# Redesigning a minibinder for Mu-like prophage protein gp16

The target is Mu-like prophage protein gp16 from Rhodospirillaceae.

Target sequence: MTCPADDLPALRRALHAGARTLGLDEEARRGLMRRVTGLDSSKDMSAGQLRAVLAEYDRLRGPEVRKAWRRPTSARADVRLLFGLWRGLHEAGLIRDASPRACRAWVERQTGVSDPDWLTVAQARACAEALKAWRARGCPSQPEDA

Starting binder: MSKKISEKELIKILKKFYEKALEIFKNGNPDTLYDFADDFLIEFHLNTDSEYWEEVMDFVNFVLDLFKELKEKQ

Structure prediction before any mutation:
Amino acid sequence: MTCPADDLPALRRALHAGARTLGLDEEARRGLMRRVTGLDSSKDMSAGQLRAVLAEYDRLRGPEVRKAWRRPTSARADVRLLFGLWRGLHEAGLIRDASPRACRAWVERQTGVSDPDWLTVAQARACAEALKAWRARGCPSQPEDA
Amino acid sequence: MSKKISEKELIKILKKFYEKALEIFKNGNPDTLYDFADDFLIEFHLNTDSEYWEEVMDFVNFVLDLFKELKEKQ
């Protein structure tokens, strides 16, 4: 399994770039990371912790910028989970396009439902389980797609 | 790799989630609660092969709804 754990360097690079964009000095950067994750070094962080720090960077940039760069918002936690799992597949190198549009297209192919907010709970759970299974396999399903 | 967890371990995890969410609501920025909850759910479901799917989802939604209502009444 070469996919999810091997994407950590990309997340760490994103963290360093985000800190530069915000103009954070070293003390401010470490303080922010400690506040969000309890850790002050990105090398010790999980992918989830790295994403939490990136989300805090988005918040500090402001509401308008934050909205422009955030993953899509839904009132349903199960729908938001699907977009998070999709992004995780991209971070693991299993898909090429992390965008919400790509995720919605995949969901529509799985369910026939074009707007994930209209999924039944059972459909959303099934999609989440499929995305988890995909990540657990750790390889693109190229032969199955062909 | 996901793992099965006991009910006792689940309760401990959900208590930690609630306590952190309460801290964010009272002492942090409540606008980040949805992101915090989403990150919790991603991490939980990737690391746990749990038969408590609906219970965890319902609990997280309940906590978010509670704090949203409390914020709106202020």
């Amino acid at each position: 399994m070469t996919c999810p754990a091997d994407d950590l360097p990309a997340l760490r690079r994103a963290l360093h770039a985000g800190a530069r964009t915000l103009g954070l000095d070293e003390e401010a950067r470490r303080g922010l990371m400690r506040r969000v994750t309890g850790l002050d070094s990105s090398k010790d962080m999980s992918a989830g912790q790295l994403r939490a720090v990136l989300a805090e960077y988005d918040r500090l940039r402001g509401p308008e910028v934050r909205k422009a760069w955030r993953r899509p918002t839904s009132a349903r936690a199960d729908v938001r989970l699907l977009f998070g799992l999709w992004r995780g597949l991209h971070e693991a190198g299993l898909i090429r396009d992390a965008s919400p549009r790509a995720c919605r297209a995949w969901v529509e192919r799985q369910t026939g439902v074009s707007d994930p907010d209209w999924l039944t709970v059972a459909q959303a759970r099934a999609c989440a389980e499929a995305l988890k299974a995909w990540r657990a396999r750790g390889c693109p399903s190229q032969p199955e797609d062909a | 790799m996901s793992k099965k967890i006991s009910e006792k371990e689940l309760i401990k995890i959900l208590k930690k989630f609630y306590e952190k969410a309460l801290e964010i609501f009272k002492n942090g920025n409540p606008d980040t609660l949805y992101d915090f909850a989403d990150d919790f759910l991603i991490e939980f479901h990737l690391n746990t092969d749990s038969e408590y799917w609906e219970e965890v989802m319902d609990f997280v939604n309940f906590v978010l709804d509670l704090f949203k209502e409390l914020k709106e009444k202020q």

None of these binders has been made or tested, so every structure and binding effect is a computed prediction.

## Asp35Tyr and Asn61Leu

Binder Asp35, in helix 2, has no steady target contact, and Asn61, in helix 3, grazes target Ala77. Can we order Asp35Tyr with Asn61Leu without worrying about losing binding?

No, predicted binding drops sharply, and the starting design remains the baseline. The mutant has no reliable docked position. Both sites may prefer polar side chains, but their sparse contacts explain little.

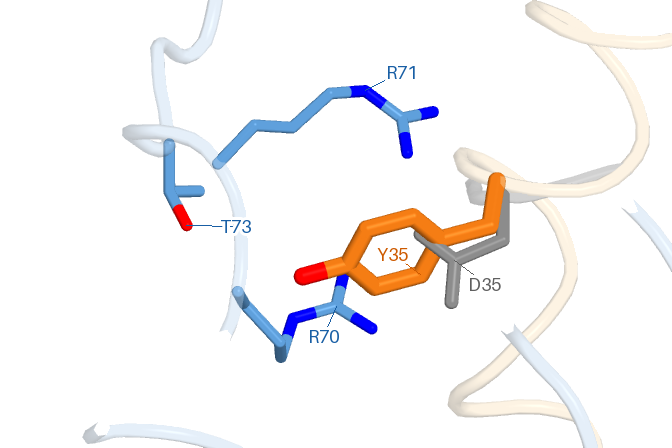
Asp35Tyr near target Arg70, Arg71 and Thr73, with the old side chain gray, the new one orange and target residues blue. Only one of the repeated predictions is pictured each time, with dashes for its possible hydrogen bonds; the text follows the consensus of the predictions, so the two can differ.

## His45Tyr and Leu64Tyr

Binder His45 rests on target Leu81 and makes a backbone hydrogen bond to Lys132, while binder Leu64 brushes target Arg80. Do His45Tyr and Leu64Tyr improve affinity?

No, predicted affinity drops, and the baseline stays. The model cannot place this mutant with confidence. A larger ring may crowd the surface around target Leu81, although either tyrosine could be responsible.

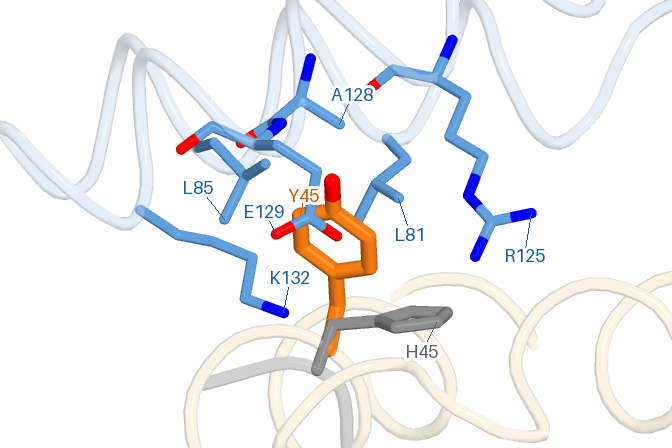
His45Tyr beside target Leu81, Leu85, Ala128 and Lys132.

## Trp53Tyr

Binder Trp53, in helix 3, lies against target Leu81, Arg125 and Ala128. Is the binder worse than the baseline after Trp53Tyr?

Yes, it is predicted to bind worse, with no dependable binding mode, so tryptophan stays. Tyrosine is still aromatic, but its hydroxyl may be costly to bury against leucine and alanine.

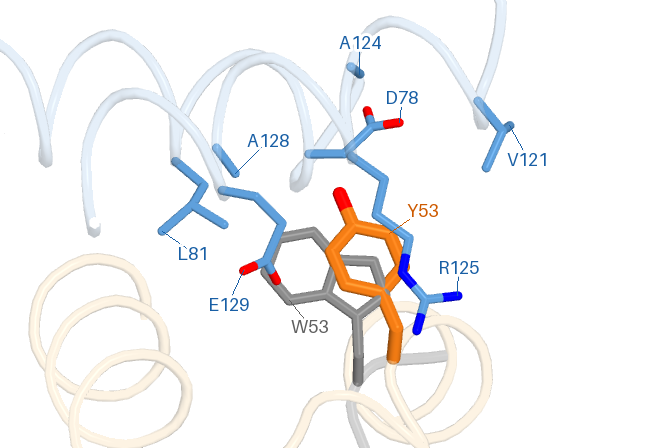
Trp53Tyr among target Leu81, Val121, Arg125 and Ala128.

## Asp35Trp and Asn61Met

Binder Asp35 still lacks a steady partner, and Asn61 only skims target Ala77. Do Asp35Trp and Asn61Met make a better or a worse binder?

A far worse one, by prediction, and neither is kept. Its placement is again uncertain. Pairing an aromatic at 35 with a hydrophobic residue at 61 has now cost heavily twice, though we cannot separate the two effects.

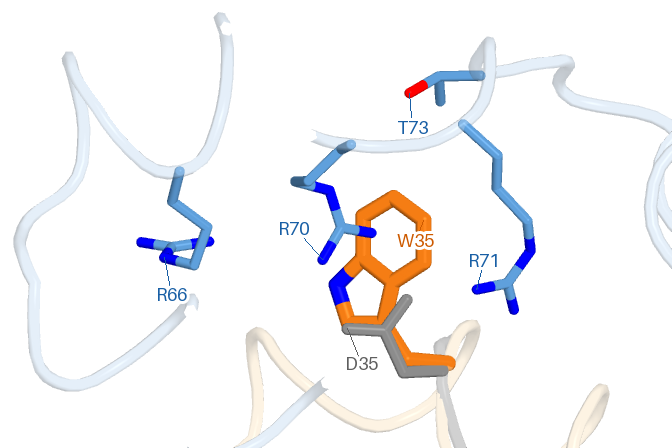
Asp35Trp near target Arg66, Arg70, Arg71 and Thr73.

## Leu41Tyr and Ile42Phe

In helix 2, binder Leu41 lightly touches target Ala77 and Leu81, and Ile42 sits against target Leu81 and Gly84. Can we make Leu41Tyr and Ile42Phe without losing binding?

No, binding is expected to fall steeply, and the baseline is unchanged. No convincing complex emerges. Glycine lets a neighboring helix come close, and the added rings may hold the helices apart.

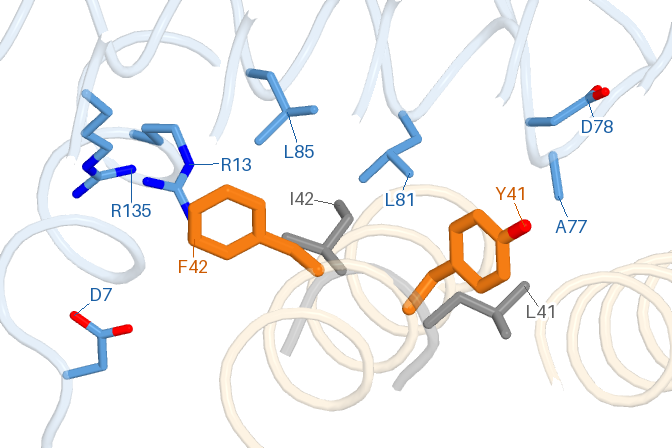
Leu41Tyr and Ile42Phe with target Ala77, Asp78, Leu81 and Leu85.

## Asp38Tyr

Binder Asp38, also in helix 2, lies against target Arg80 and forms a salt bridge with it. Does Asp38Tyr raise affinity?

No, computed affinity drops greatly, so aspartate stays. The mutant finds no reliable position on the target. Tyrosine can stack against arginine, but that apparently cannot substitute for a negative charge here.

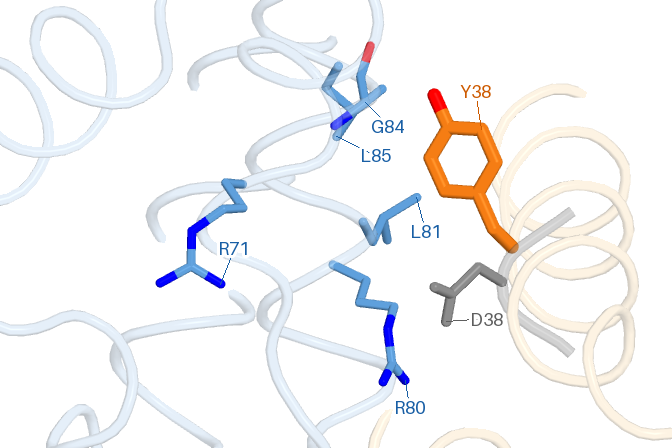
Asp38Tyr near target Arg80, Leu81 and Gly84.

## Asp31Ser

Binder Asp31, near the start of helix 2, makes no lasting target contact. Does Asp31Ser leave us with a worse binder than the baseline?

No, it is predicted to bind better and becomes the baseline. Ser31 settles against target Arg70, and the binder shifts. Binder His45 now also touches target Leu85 and Ala128, and hydrogen-bonds to the Ala128 backbone. Losing an acid near an arginine is not an obvious gain, so the benefit may come from a smaller side chain letting the whole helix seat better.

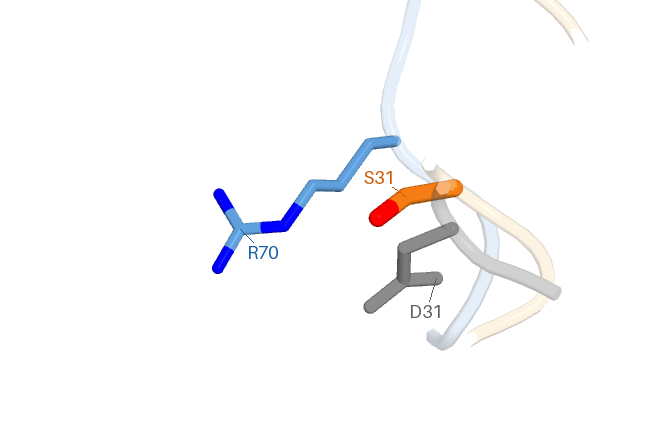
Asp31Ser beside target Arg70.

## Trp53Phe and Met57Val

Binder Trp53 covers target Leu81, Arg125 and Ala128, and Met57, a turn along helix 3, meets target Ala77 and Asp78. Is the mutant with Trp53Phe and Met57Val a better or a worse binder?

A better binder, the model predicts, and both replacements enter the baseline. Phe53 keeps the tryptophan's partners and adds target Asp78 and Val121, while Val57 retains only Asp78. Binder Leu41 now presses on target Ala77 and Leu81, and binder Ser50 on target Arg125.

Smaller side chains may allow a closer fit. Unlike tyrosine, phenylalanine also has no hydroxyl to bury, although the credit belongs to the pair.

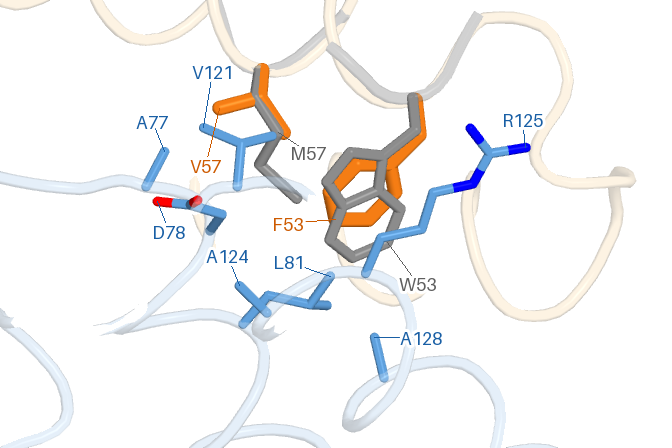
Trp53Phe and Met57Val against target Asp78, Leu81, Val121, Arg125 and Ala128.

## Asp49Glu and Phe53Trp

Binder Asp49, in the loop between helices 2 and 3, grazes target Lys132. Phe53 touches target Asp78, Leu81, Val121, Arg125 and Ala128. Can we order Asp49Glu with Phe53Trp and count on keeping our binding?

No, predicted binding drops, and we keep the baseline. Glu49 still only grazes target Lys132, while Trp53 misses target Val121 and Ala128. Binder Ser50 loses its hold on target Arg125 and Glu129. Target Arg70 loses binder Ser31 and gains a like-charged neighbor in binder Lys68. The larger ring probably fits less well, though Glu49 may contribute.

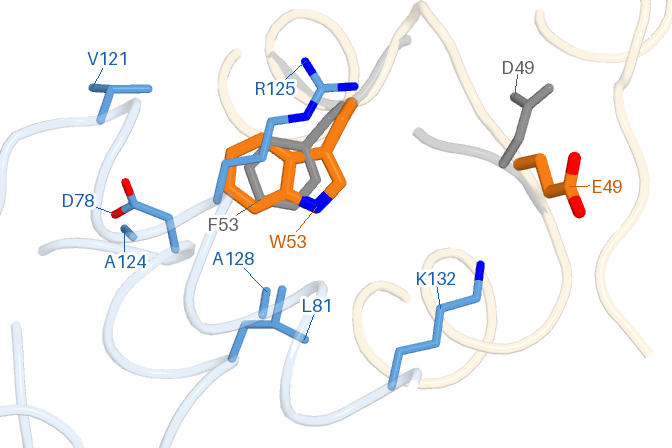
Phe53Trp and Asp49Glu with target Leu81, Val121, Arg125, Ala128 and Lys132.

## Thr48Gln and Glu54Gln

Binder Thr48, in the same loop, makes a backbone hydrogen bond to target Lys132, and binder Glu54 leans on target Val121. Do Thr48Gln and Glu54Gln improve affinity?

No, modelled affinity falls a long way, and both are dropped. The glutamines preserve those contacts, and binder Val60 reaches target Ala77. However, binder Ser31, Ser50 and Phe53 stop packing against target Arg70, Arg125 and Val121, respectively. An altered loop shape or the loss of an acid near a basic surface may matter, but the contacts hardly explain so large a fall.

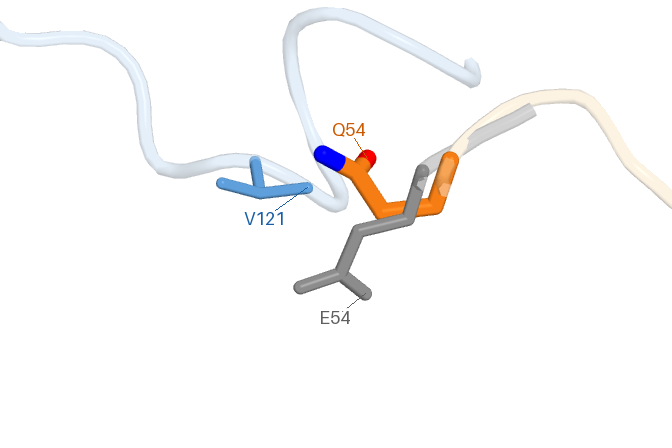
Glu54Gln beside target Val121.

## His45Val

Binder His45 now touches target Leu81, Leu85, Ala128, Glu129 and Lys132, with backbone-mediated hydrogen bonds to Ala128 and Lys132. Is the binder worse than the baseline after His45Val?

No, it is predicted to bind about the same, and histidine stays. Val45 keeps only target Leu81 and the backbone bond to Lys132, and binder Leu46 loses target Lys132. In exchange, binder Pro30 and Val60 reach target Ala68 and Ala77, and binder Ser50 gains a hydrogen bond to target Arg125. These gains may compensate, or histidine may contribute less than its contacts suggest.

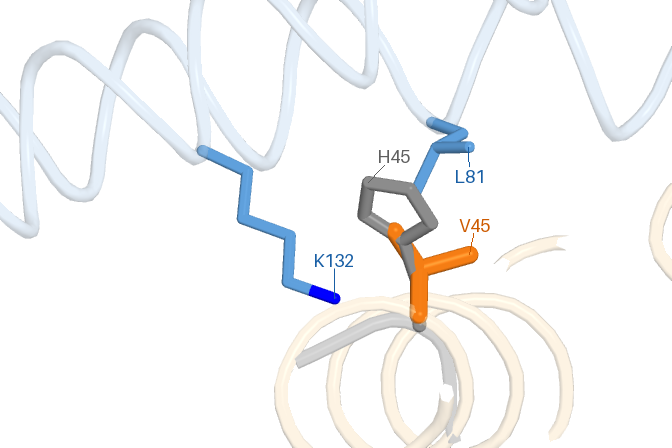
His45Val with target Leu81 and Lys132.

## Asp35Asn, Leu41Ile and Ile42Ala

In this baseline, binder Asp35 forms a salt bridge with target Arg70. Binder Leu41 rests on target Ala77 and Leu81, and binder Ile42 on target Leu81 and Gly84. Do Asp35Asn, Leu41Ile and Ile42Ala give a better or a worse binder?

A much worse one, in the model, so none is retained. The docking is unreliable. Asparagine removes a charge, isoleucine moves a branch toward the backbone, and alanine removes hydrophobic bulk. Any of these could weaken the grip of helix 2.

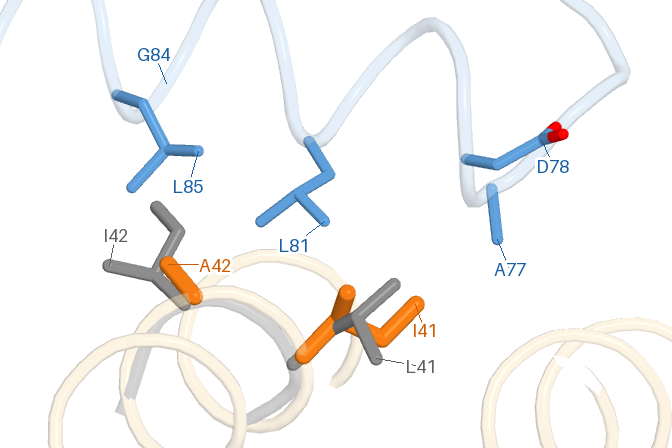
Leu41Ile and Ile42Ala near target Ala77, Leu81 and Gly84.

## Met1Gly, Pro30Leu and Asn61Asp

Binder Met1 has no steady partner, Pro30 touches target Trp69, and binder Asn61 hydrogen-bonds to the backbone of target Ala77. Can we order Met1Gly, Pro30Leu and Asn61Asp without fear of losing binding?

Yes, predicted binding improves, and this mutant becomes the baseline. Gly1 remains free, Leu30 takes over the contact with target Trp69, and Asp61 keeps the hydrogen bond while also packing against target Ala77. Binder Ser31 leaves target Arg70, so that contact seems dispensable.

Leucine suits a tryptophan face, and aspartate can accept a backbone hydrogen bond near the target's arginines. Either may help, but neither is tested alone.

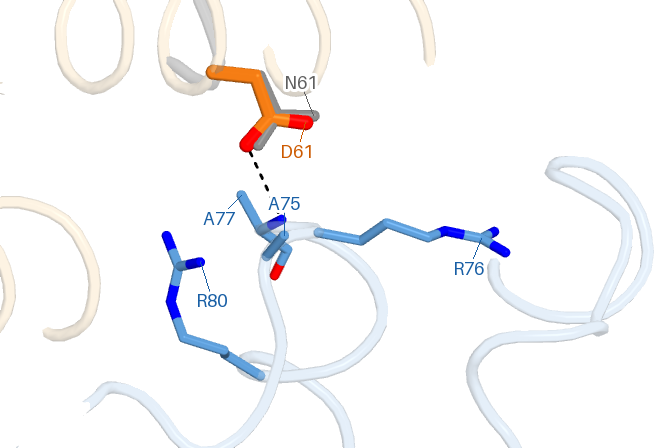
Asn61Asp near target Ala75, Arg76, Ala77 and Arg80.

## Glu69Lys

Binder Glu69, late in helix 3, has no regular contact with the target. Does Glu69Lys increase affinity?

No, predicted affinity is steady, and the baseline stands. Lys69 finds no partner either, so the charge reversal probably lies too far from the interface to matter.

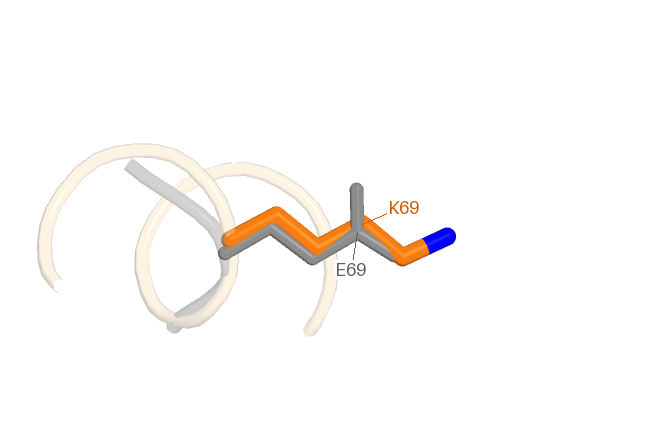
Glu69Lys, with no target residue close enough to be drawn.

## Asp38Thr

Binder Asp38 still lies against target Arg80 in a salt bridge. Is the binder worse than the baseline with Asp38Thr?

Yes, it is predicted to bind far worse, and aspartate is retained. The model no longer settles on a complex. Small threonine and bulky tyrosine each cost heavily on their own, which points to the missing charge more than to size.

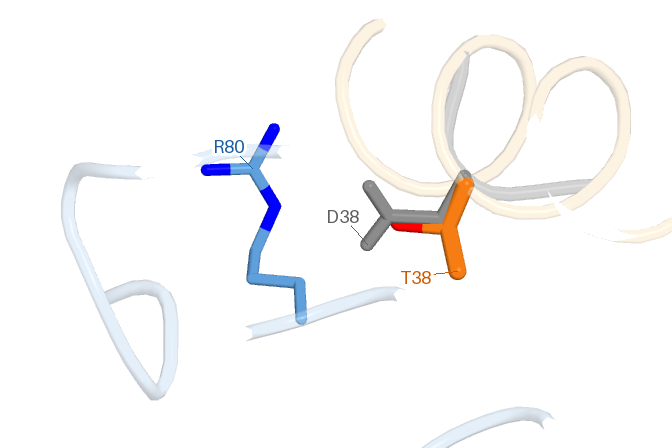
Asp38Thr beside target Arg80.

## Asp39Gln, His45Val and Lys68Glu

Binder Asp39 and Lys68 have no steady target contacts, while His45 spans target Leu81, Leu85, Ala128, Glu129 and Lys132. Do Asp39Gln, His45Val and Lys68Glu make a better or a worse binder?

A worse binder, by prediction, and the baseline holds. Gln39 remains unpaired, Glu68 just brushes target Arg70, and Val45 again keeps only target Leu81 and the backbone bond to Lys132. The binder shifts: its Ser50 gains a hydrogen bond to target Arg125, but its Leu30 and Tyr34 leave target Trp69, and Tyr34 also leaves target Pro72. Since His45Val alone was roughly neutral on an earlier baseline, the charge changes or the combination may be loosening this end of the interface.

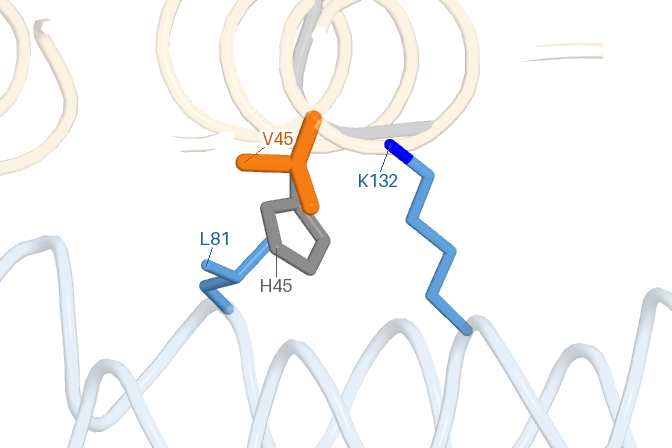
His45Val next to target Leu81 and Lys132.

## What gp16 wants from a binder

The best design carries Met1Gly, Pro30Leu, Asp31Ser, Trp53Phe, Met57Val and Asn61Asp. It is predicted to bind far better than the starting binder, with a confidently modelled interface.

Final binder: GSKKISEKELIKILKKFYEKALEIFKNGNLSTLYDFADDFLIEFHLNTDSEYFEEVVDFVDFVLDLFKELKEKQ

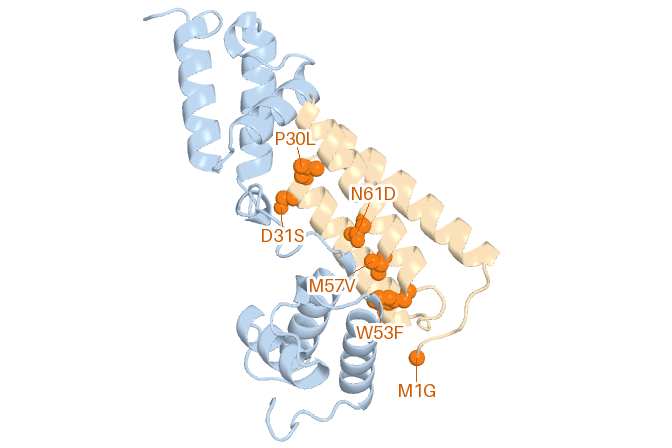
The whole final complex, with the target pale blue, the binder pale orange and side chains that differ from the start as orange spheres.

The predictions favor a close-fitting hydrophobic center around target Leu81. Binder Leu41 and Ile42 supply medium aliphatic side chains, Leu46 covers target Leu85, and Phe53, paired with Val57, reaches across to target Val121 and Ala128. Binder position 45 accepts histidine or, as a lone replacement, valine.

Around this center, they most clearly favor an acid at binder position 38, facing target Arg80. The best design also pairs binder Asp35 with target Arg70, Asp61 with the target Ala77 backbone, and Leu30 and Tyr34 with target Trp69. A small serine suits binder position 31, and the loop bearing Thr48 and Ser50 hydrogen-bonds to target Lys132, Arg125 and Glu129.

The predictions argue against removing the charge at binder position 38 or placing tyrosine at 53. With less certainty, because these replacements come in groups, they discourage aromatics at 35, 41, 42 and 45, alanine at 42, hydrophobic residues at 61, glutamines at 48 and 54, and a return to tryptophan at 53. On this surface they favor a snug fit and well-placed acids over added bulk.